Side-chain choices for an antibody against a DUF4440 protein

The target, a DUF4440 domain-containing protein from a Gammaproteobacteria bacterium: MAENLLKKWETCLNNGDLNGIVELYADNAVLWGTFSDIIRDNPELIREYFEALFLRENLNVKFGSSNLRSFGEAAIYSGDYEFSYQGDEKVSCPARFSFVFYKDESGQYRIIDHHSSLVPGAC

The starting antibody Fv: VH: EVQLQQSGADLVKPGASVKLSCTASGFTLRNYLLHWVKQRPEQGLEWIGRIAPTNRDTKYDPKFQGKATITTDTSSNTAYLQLSSLTSEDTAVYYCASSDIDYLAGMDYWGQGTSVTVSS VL: DIQMTQSPASLSASVGETVTITCRASGNIHRSVAWYQQKQGKSPQLLVYSASNLADGVPSRFSGSGSGTQYSLKINSLQPEDFGSYYCQHMFLYPATFGGGTKLEIK

The predicted pose of the binder on its target:
Amino acid sequence: MAENLLKKWETCLNNGDLNGIVELYADNAVLWGTFSDIIRDNPELIREYFEALFLRENLNVKFGSSNLRSFGEAAIYSGDYEFSYQGDEKVSCPARFSFVFYKDESGQYRIIDHHSSLVPGAC
Amino acid sequence: EVQLQQSGADLVKPGASVKLSCTASGFTLRNYLLHWVKQRPEQGLEWIGRIAPTNRDTKYDPKFQGKATITTDTSSNTAYLQLSSLTSEDTAVYYCASSDIDYLAGMDYWGQGTSVTVSS
Amino acid sequence: DIQMTQSPASLSASVGETVTITCRASGNIHRSVAWYQQKQGKSPQLLVYSASNLADGVPSRFSGSGSGTQYSLKINSLQPEDFGSYYCQHMFLYPATFGGGTKLEIK
């Protein structure tokens, strides 16, 4: 269930699907994005984060290792991924993440917390 | 060396339009935002809006909706500000400035400014 | 939209003094504040970004601070080349509005 959401997140990101990726986040979600130094703790801020992210040409994410842990209504994915995009030359930004998914009252999983940080010294 | 070079001064009549240019050198605009800022004589700075050249996405201050149009020509590494239906309130220096695509890091490069004078 | 209230509007100080300029945001801007210096007849120049990070080449006598809705720019040991106008700007959400400015005059 939560594994499918991570794949959907990856697909939305790689397709530049702003509405699709934002819909994966709960209304009360918190995001610490890879490319932003401020907390995104409401839907408007989360949308603005992805709007800025998708301004990058040829933006792509490639998932590496991941680890799933389940805790009742919550699931935690921890792992690493690498963002790439076209600057003057190709830019590669390896990062580490945690996603927390929570099953809402309709039985649908949503992202309630997403923390992502660059590998130190990266990009 | 990174530079933003703006077009020269304009003297224009009320009701006309003007199109200002801002050309980047030393970098491509691909992963930057290009902002326009207005400064009336002896007044402060007003943010007009910005464009992301990669996909031409624009954002404007509501005060400039309908007055200002920001465009880009990525082949010439140039952004433009068009001002329509000019009045004396449009007499100002107009700056272009660039920021990282994460605009939260501030506008770190500024053009030299273009003076627009609206008089009859 | 978030408004930036900058104070004072004008300030006179002597070389060697320490001055502080403040900006208040109408809502939490999460340290997404930039400060600019503009000398007479010149383009603005970035001094501070993200509330407290000095831009490249800015002397260490400049410092920024603050959180939430309250932010400050401090100039220690004021030098003759520091006179001019100073502006804060939030870059939190669009529109990215400026404060009204502070004109710093050296006595």
């Amino acid at each position: 269930m939560a594994e499918n959401l991570l794949k959907k997140w990856e697909t939305c990101l790689n397709n530049g699907d702003l509405n699709g990726i934002v819909e994966l986040y709960a209304d009360n979600a918190v995001l610490w994005g890879t490319f932003s130094d401020i907390i995104r703790d409401n839907p408007e801020l989360i949308r603005e984060y992805f709007e800025a992210l998708f301004l990058r040409e040829n933006l792509n994410v490639k998932f590496g290792s991941s680890n799933l842990r389940s805790f009742g209504e919550a699931a935690i994915y921890s792992g690493d991924y690498e963002f790439s995009y076209q600057g003057d030359e190709k830019v590669s930004c390896p990062a580490r993440f945690s996603f927390v998914f929570y099953k809402d009252e309709s039985g649908q999983y949503r992202i309630i917390d997403h923390h992502s940080s660059l590998v130190p010294g990266a990009c | 060396e990174v530079q933003l070079q703006q077009s020269g001064a304009d003297l224009v009549k009320p009701g006309a339009s003007v199109k200002l240019s801002c050309t980047a050198s030393g970098f491509t605009l691909r992963n930057y935002l290009l902002h326009w800022v207005k400064q009336r004589p002896e007044q402060g700075l007003e943010w007009i809006g910005r464009i992301a050249p990669t996909n031409r996405d624009t954002k404007y201050d509501p005060k400039f909706q309908g007055k200002a149009t920001i465009t880009t020509d990525t082949s010439s590494n140039t952004a433009y500000l068009q001002l329509s239906s000019l009045t004396s309130e449009d007499t100002a220096v107009y700056y272009c400035a660039s920021s990282d695509i994460d605009y939260l890091a501030g506008m770190d490069y500024w053009g030299q400014g273009t003076s627009v004078t609206v008089s009859s | 939209d978030i408004q930036m209230t900058q104070s004072p509007a004008s300030l006179s100080a002597s070389v060697g003094e320490t001055v502080t300029i403040t900006c208040r945001a109408s809502g939490n801007i999460h340290r997404s504040v930039a400060w600019y210096q503009q000398k007479q007849g010149k383009s603005p120049q970035l001094l501070v970004y993200s509330a407290s990070n000095l831009a490249d080449g800015v002397p260490s006598r400049f410092s920024g601070s603050g959180s939430g809705t309250q932010y400050s720019l401090k100039i220690n040991s004021l030098q003759p080349e520091d006179f001019g106008s100073y502006y804060c700007q939030h870059m939190f959400l669009y529109p990215a509005t400026f404060g009204g400015g502070t004109k710093l005059e050296i006595k």

The site spans a target loop from Phe35 to Asp41, a helical face bearing Glu44, Leu45, Glu48, Glu51 and Leu55, the adjoining Arg56 and Glu57, and Tyr85 through Asp88. Binder residues are marked heavy or light and numbered sequentially along each chain. Every structure and binding verdict here is computed, not measured.

Q: How does a variant with asparagine in place of heavy Arg30 and Lys59, and tryptophan in place of heavy Asp57, compare with the starting design?

A: Far behind in predicted binding, with no reliable pose. Heavy Arg30 and Lys59 form salt bridges with target Glu57 and Glu51, which neutral asparagine cannot do. That loss or the tryptophan's bulk may be responsible. The start remains the working design.

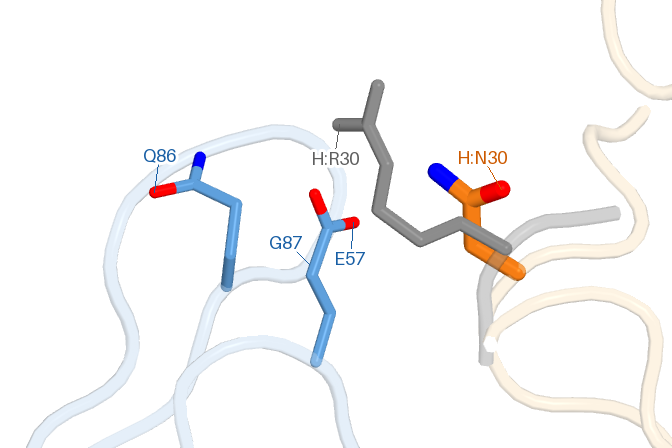
Asparagine in place of heavy Arg30 by target Glu57, Gln86 and Gly87, with old side chain gray, new orange and target blue. Only one of the repeated predictions is pictured each time, with dashes for its possible hydrogen bonds; the description keeps to bonds found in a majority of the models.

Q: Would methionine in place of heavy Ile101 and tyrosine in place of light Phe92 improve on the working design?

A: No, the predicted change is lateral, and neither is kept. Both preserve their predecessors' greasy contacts, with target Leu55 and Leu45 respectively.

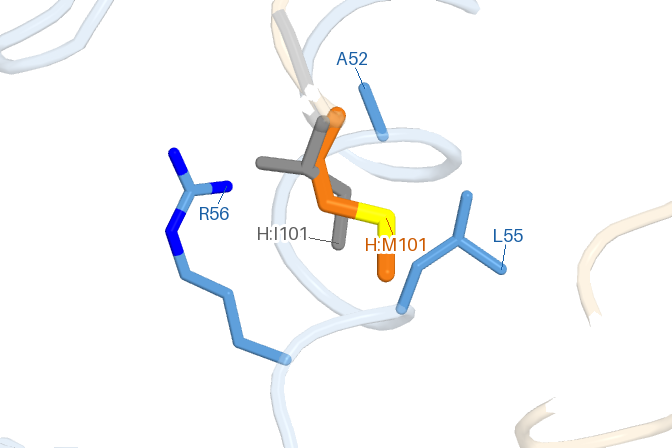
Methionine in place of heavy Ile101, by target Leu55 and Arg56.

Q: Arginine in place of heavy Tyr32, valine in place of heavy Ile101 and tyrosine in place of heavy Ala105: keep or toss?

A: Keep all three; predicted binding improves. Valine still meets target Leu55, while the other two make no lasting target contact. Heavy Asp102 gains contact with target Phe35, and light His30 with target Ile39. The loops may be settling differently, but no single replacement can take credit.

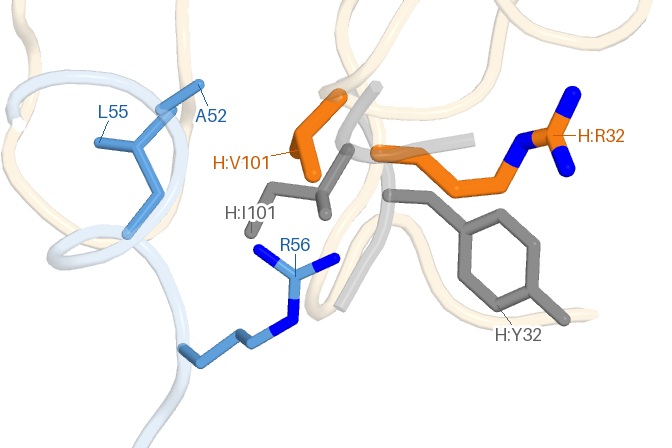
Valine in place of heavy Ile101 and arginine in place of heavy Tyr32, with target Leu55 and Arg56.

Q: With tyrosine in place of light Ser32 and aspartate in place of light Ser50, is binding tighter or weaker?

A: Far weaker in prediction, without a dependable pose, so both are dropped. Light Ser50 hydrogen-bonds to target Asp37, which would probably repel an aspartate. Tyrosine may also crowd target Ile38, which light Ser32 only grazes.

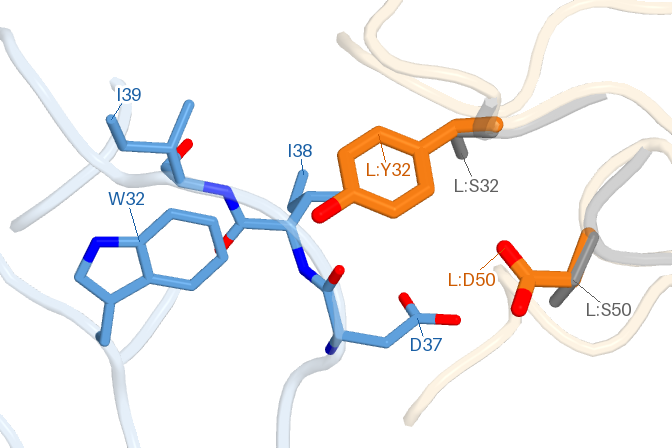
Tyrosine and aspartate in place of light Ser32 and Ser50, laid onto the earlier pose by target Asp37 and Ile38.

Q: What would you anticipate from glutamate in place of heavy Asn31, lysine in place of heavy Val101 and valine in place of heavy Asp102?

A: A steep predicted decline, with no convincing pose; none is kept. Valine cannot maintain heavy Asp102's salt bridge to target Arg56, lysine brings charge to target Leu55, and heavy Asn31's hydrogen bond to the target Gln86 backbone is at risk. Any could contribute.

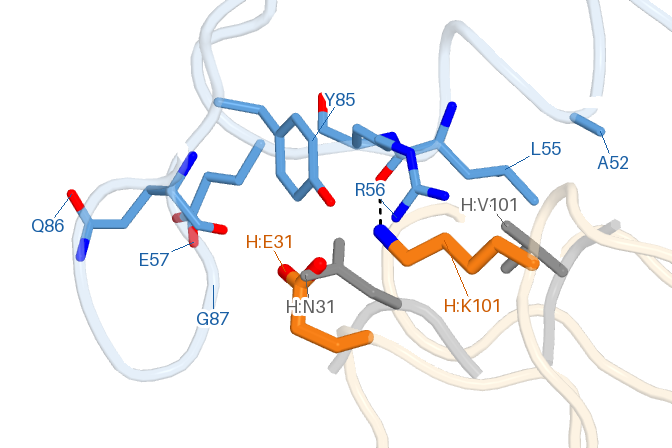
Glutamate and lysine in place of heavy Asn31 and Val101, by target Leu55, Arg56 and Gln86.

Q: How does isoleucine in place of heavy Ala52 stack up?

A: Far behind in predicted binding, and it is discarded. The alanine rests against target Leu55, whereas the variant finds no trustworthy pose. Isoleucine's branch next to the backbone may fit poorly here.

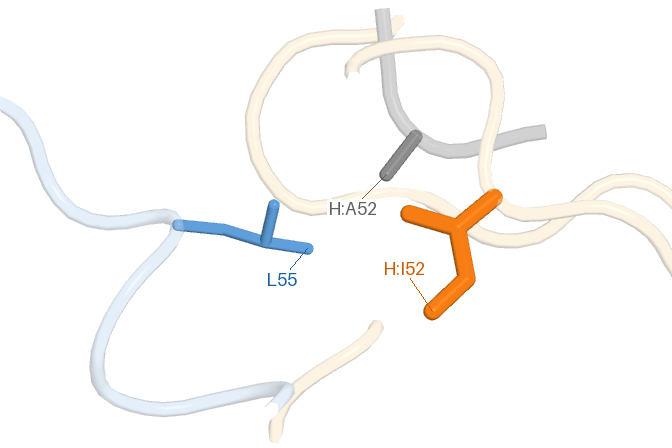
Isoleucine in place of heavy Ala52, by target Leu55.

Q: Would tyrosine in place of heavy Val101 be an improvement?

A: No, predicted binding is about level, so valine stays. Tyrosine lies against target Leu55 and Arg56 and adds a hydrogen bond to that leucine's backbone. The contacts do not explain why this brings no gain.

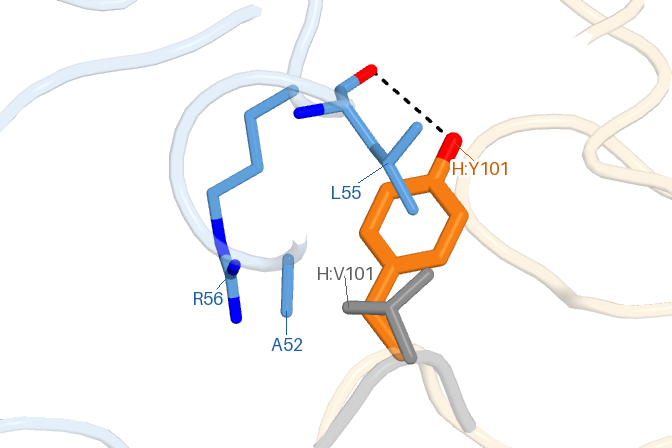
Tyrosine in place of heavy Val101, by target Leu55 and Arg56.

Q: Tryptophan in place of heavy Leu33 and light Ser32, and glutamine in place of light Phe92: keep or toss?

A: Toss; predicted binding falls sharply and the pose becomes uncertain. The tryptophans may crowd target Leu55 and Ile38, which the original residues just brush. Polar glutamine also seems ill suited to the phenylalanine's partners, target Ile38 and Leu45.

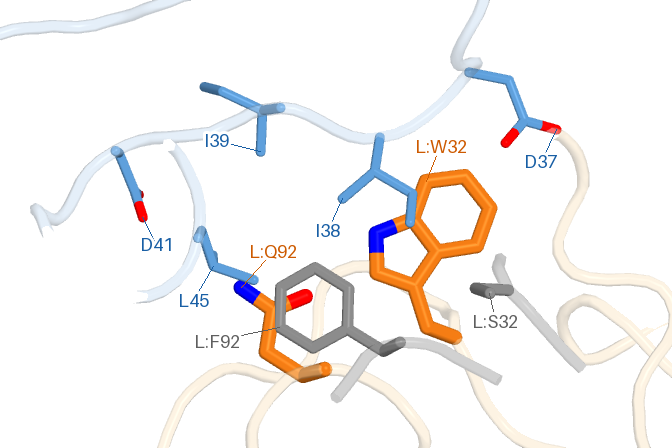
Glutamine and tryptophan in place of light Phe92 and Ser32, by target Ile38 and Leu45.

Q: Does leucine in place of light Phe92 make binding tighter or weaker?

A: Much tighter in prediction, and this becomes the working design. Leucine gives up target Ile38 but holds target Leu45, while neighboring light Leu93 gains contact with target Glu48. A smaller, still hydrophobic side chain plausibly seats this loop better against the helix.

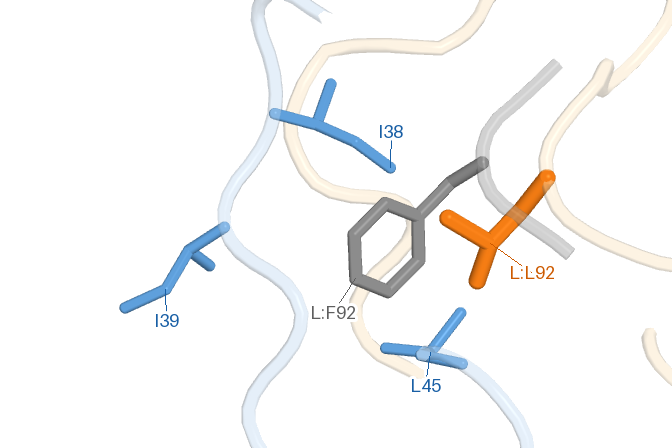
Leucine in place of light Phe92, by target Ile38 and Leu45.

Q: What would you expect from arginine in place of heavy Leu33 and light Ser50, and phenylalanine in place of heavy Tyr105?

A: A large predicted decline, so none is adopted. Heavy Arg33 forms a new salt bridge with target Glu48, and light Arg50 turns a hydrogen bond with target Asp37 into another; the phenylalanine makes no lasting contact. However, heavy Arg30 loses target Gln86 and heavy Val101 loses target Arg56. The long arginines may disturb the fit more than their charges repay.

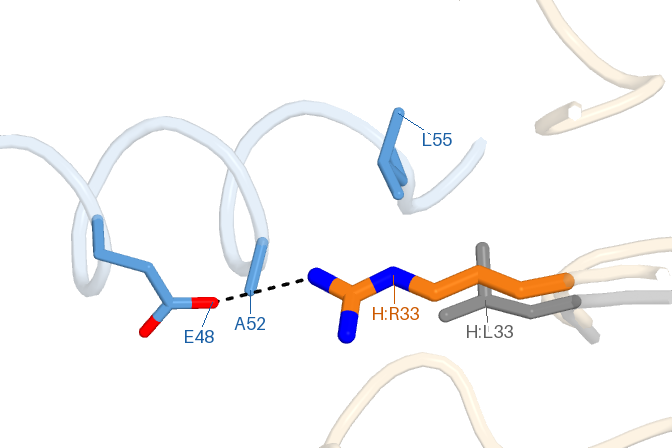
Arginine in place of heavy Leu33, by target Glu48 and Leu55.

Q: How does isoleucine in place of heavy Leu104, with glycine in place of light Ala96, stack up?

A: Ahead in predicted binding, and both carry forward. Where leucine skims target Ser36, isoleucine nestles against it and target Ile38. Heavy Tyr105 now hydrogen-bonds to the backbone of target Phe35 and Asp37. Glycine has no steady target contact but might make room, so credit stays with the pair.

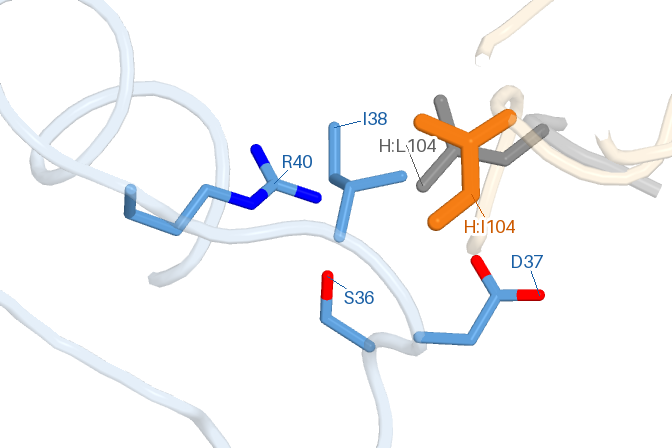
Isoleucine in place of heavy Leu104, by target Ser36 and Ile38.

Q: Would leucine in place of heavy Ala52 improve matters?

A: No, the prediction is about even, and alanine stays. Leucine keeps the contact with target Leu55. Its branch sits farther from the backbone than isoleucine's, suggesting that shape matters more than size here, although the working design has changed since that variant.

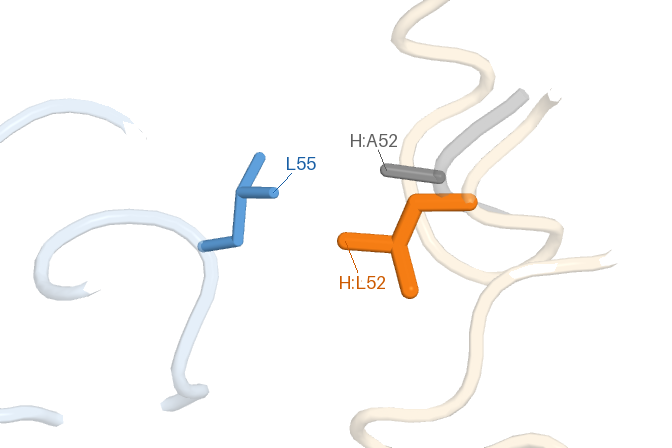
Leucine in place of heavy Ala52, by target Leu55.

Q: Leucine in place of heavy Arg30, histidine in place of heavy Tyr105 and proline in place of light Ser50: keep or toss?

A: Toss; predicted binding worsens. Leucine touches target Glu57 but forfeits the salt bridge and the hydrogen bond to the target Gly87 backbone. Histidine trades tyrosine's backbone bonds for one with target Asp37, which proline touches without serine's hydrogen bond. These polar losses probably add up.

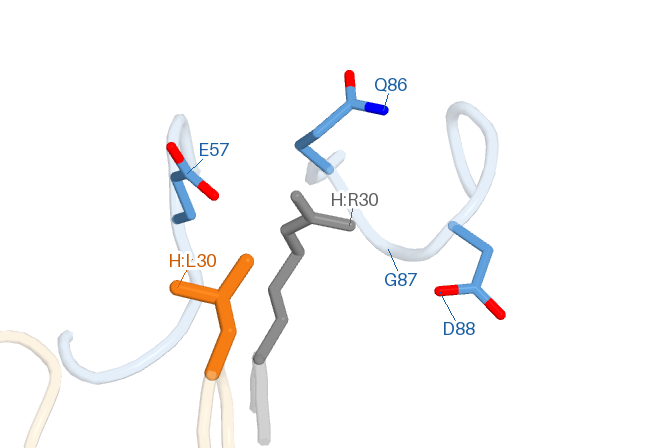
Leucine in place of heavy Arg30, by target Glu57 and Gly87.

Q: With arginine in place of heavy Thr54 and valine in place of light Ser32, is binding tighter or weaker?

A: Weaker in prediction, so neither stays. Valine keeps serine's contact with target Ile38. Arginine reaches target Arg56 and Glu57, beyond threonine's faint touch on target Leu55. Meanwhile heavy Asp102 loses its salt bridge to target Arg56 and sits near like-charged target Glu48, a plausible cost.

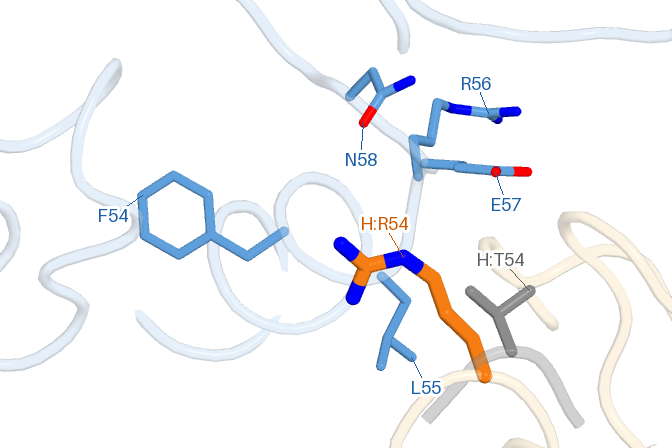
Arginine in place of heavy Thr54, by target Arg56 and Glu57.

Q: What would you anticipate from asparagine in place of heavy Asp57 and light Leu92, and glutamine in place of light Leu93?

A: A large predicted decline; all are dropped. The leucines cover target Glu44, Leu45 and Glu48, which their polar successors hardly reach, probably the main loss. Heavy Asn57 makes no lasting contact, and heavy Asp102 switches its salt bridge from target Arg56 to Arg40.

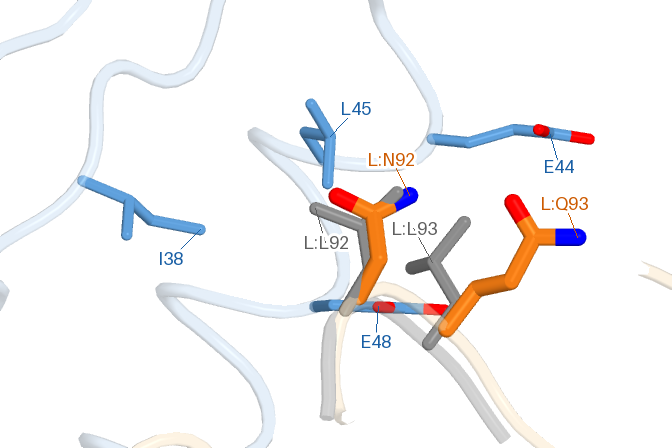
Asparagine and glutamine in place of light Leu92 and Leu93, by target Glu44, Leu45 and Glu48.

The best design carries heavy Arg32, Val101, Ile104 and Tyr105 with light Leu92 and Gly96, and is predicted to bind far better than the start: VH: EVQLQQSGADLVKPGASVKLSCTASGFTLRNRLLHWVKQRPEQGLEWIGRIAPTNRDTKYDPKFQGKATITTDTSSNTAYLQLSSLTSEDTAVYYCASSDVDYIYGMDYWGQGTSVTVSS VL: DIQMTQSPASLSASVGETVTITCRASGNIHRSVAWYQQKQGKSPQLLVYSASNLADGVPSRFSGSGSGTQYSLKINSLQPEDFGSYYCQHMLLYPGTFGGGTKLEIK

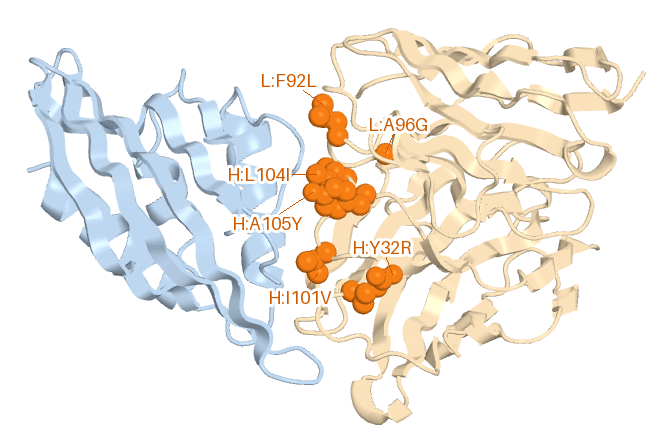
The final complex, target pale blue and binder pale orange, with changed side chains as orange spheres.

The predictions favor well-fitted hydrophobic side chains: leucines at light 92 and 93 against the target helix around Leu45, isoleucine at heavy 104 against target Ser36 and Ile38, and alanine or leucine at heavy 52 against target Leu55. Heavy 101, also on target Leu55, tolerates uncharged residues from valine to tyrosine. The clearest single gain is leucine at light 92.

Around these, they favor keeping heavy Arg30, Lys59 and Asp102 paired with target Glu57, Glu51 and Arg56. Hydrogen bonds from heavy Asn31 to the target Glu57 and Gln86 backbone, and from heavy Tyr105 and light Ser50 to the target loop around Asp37, complete the fit.

They disfavor isoleucine at heavy 52 and, judging only from combined replacements, amide side chains at light 92 and 93, bulk at heavy 33 or light 32, and giving up light Ser50. Extra salt bridges or hydrogen bonds do not by themselves ensure better predicted binding.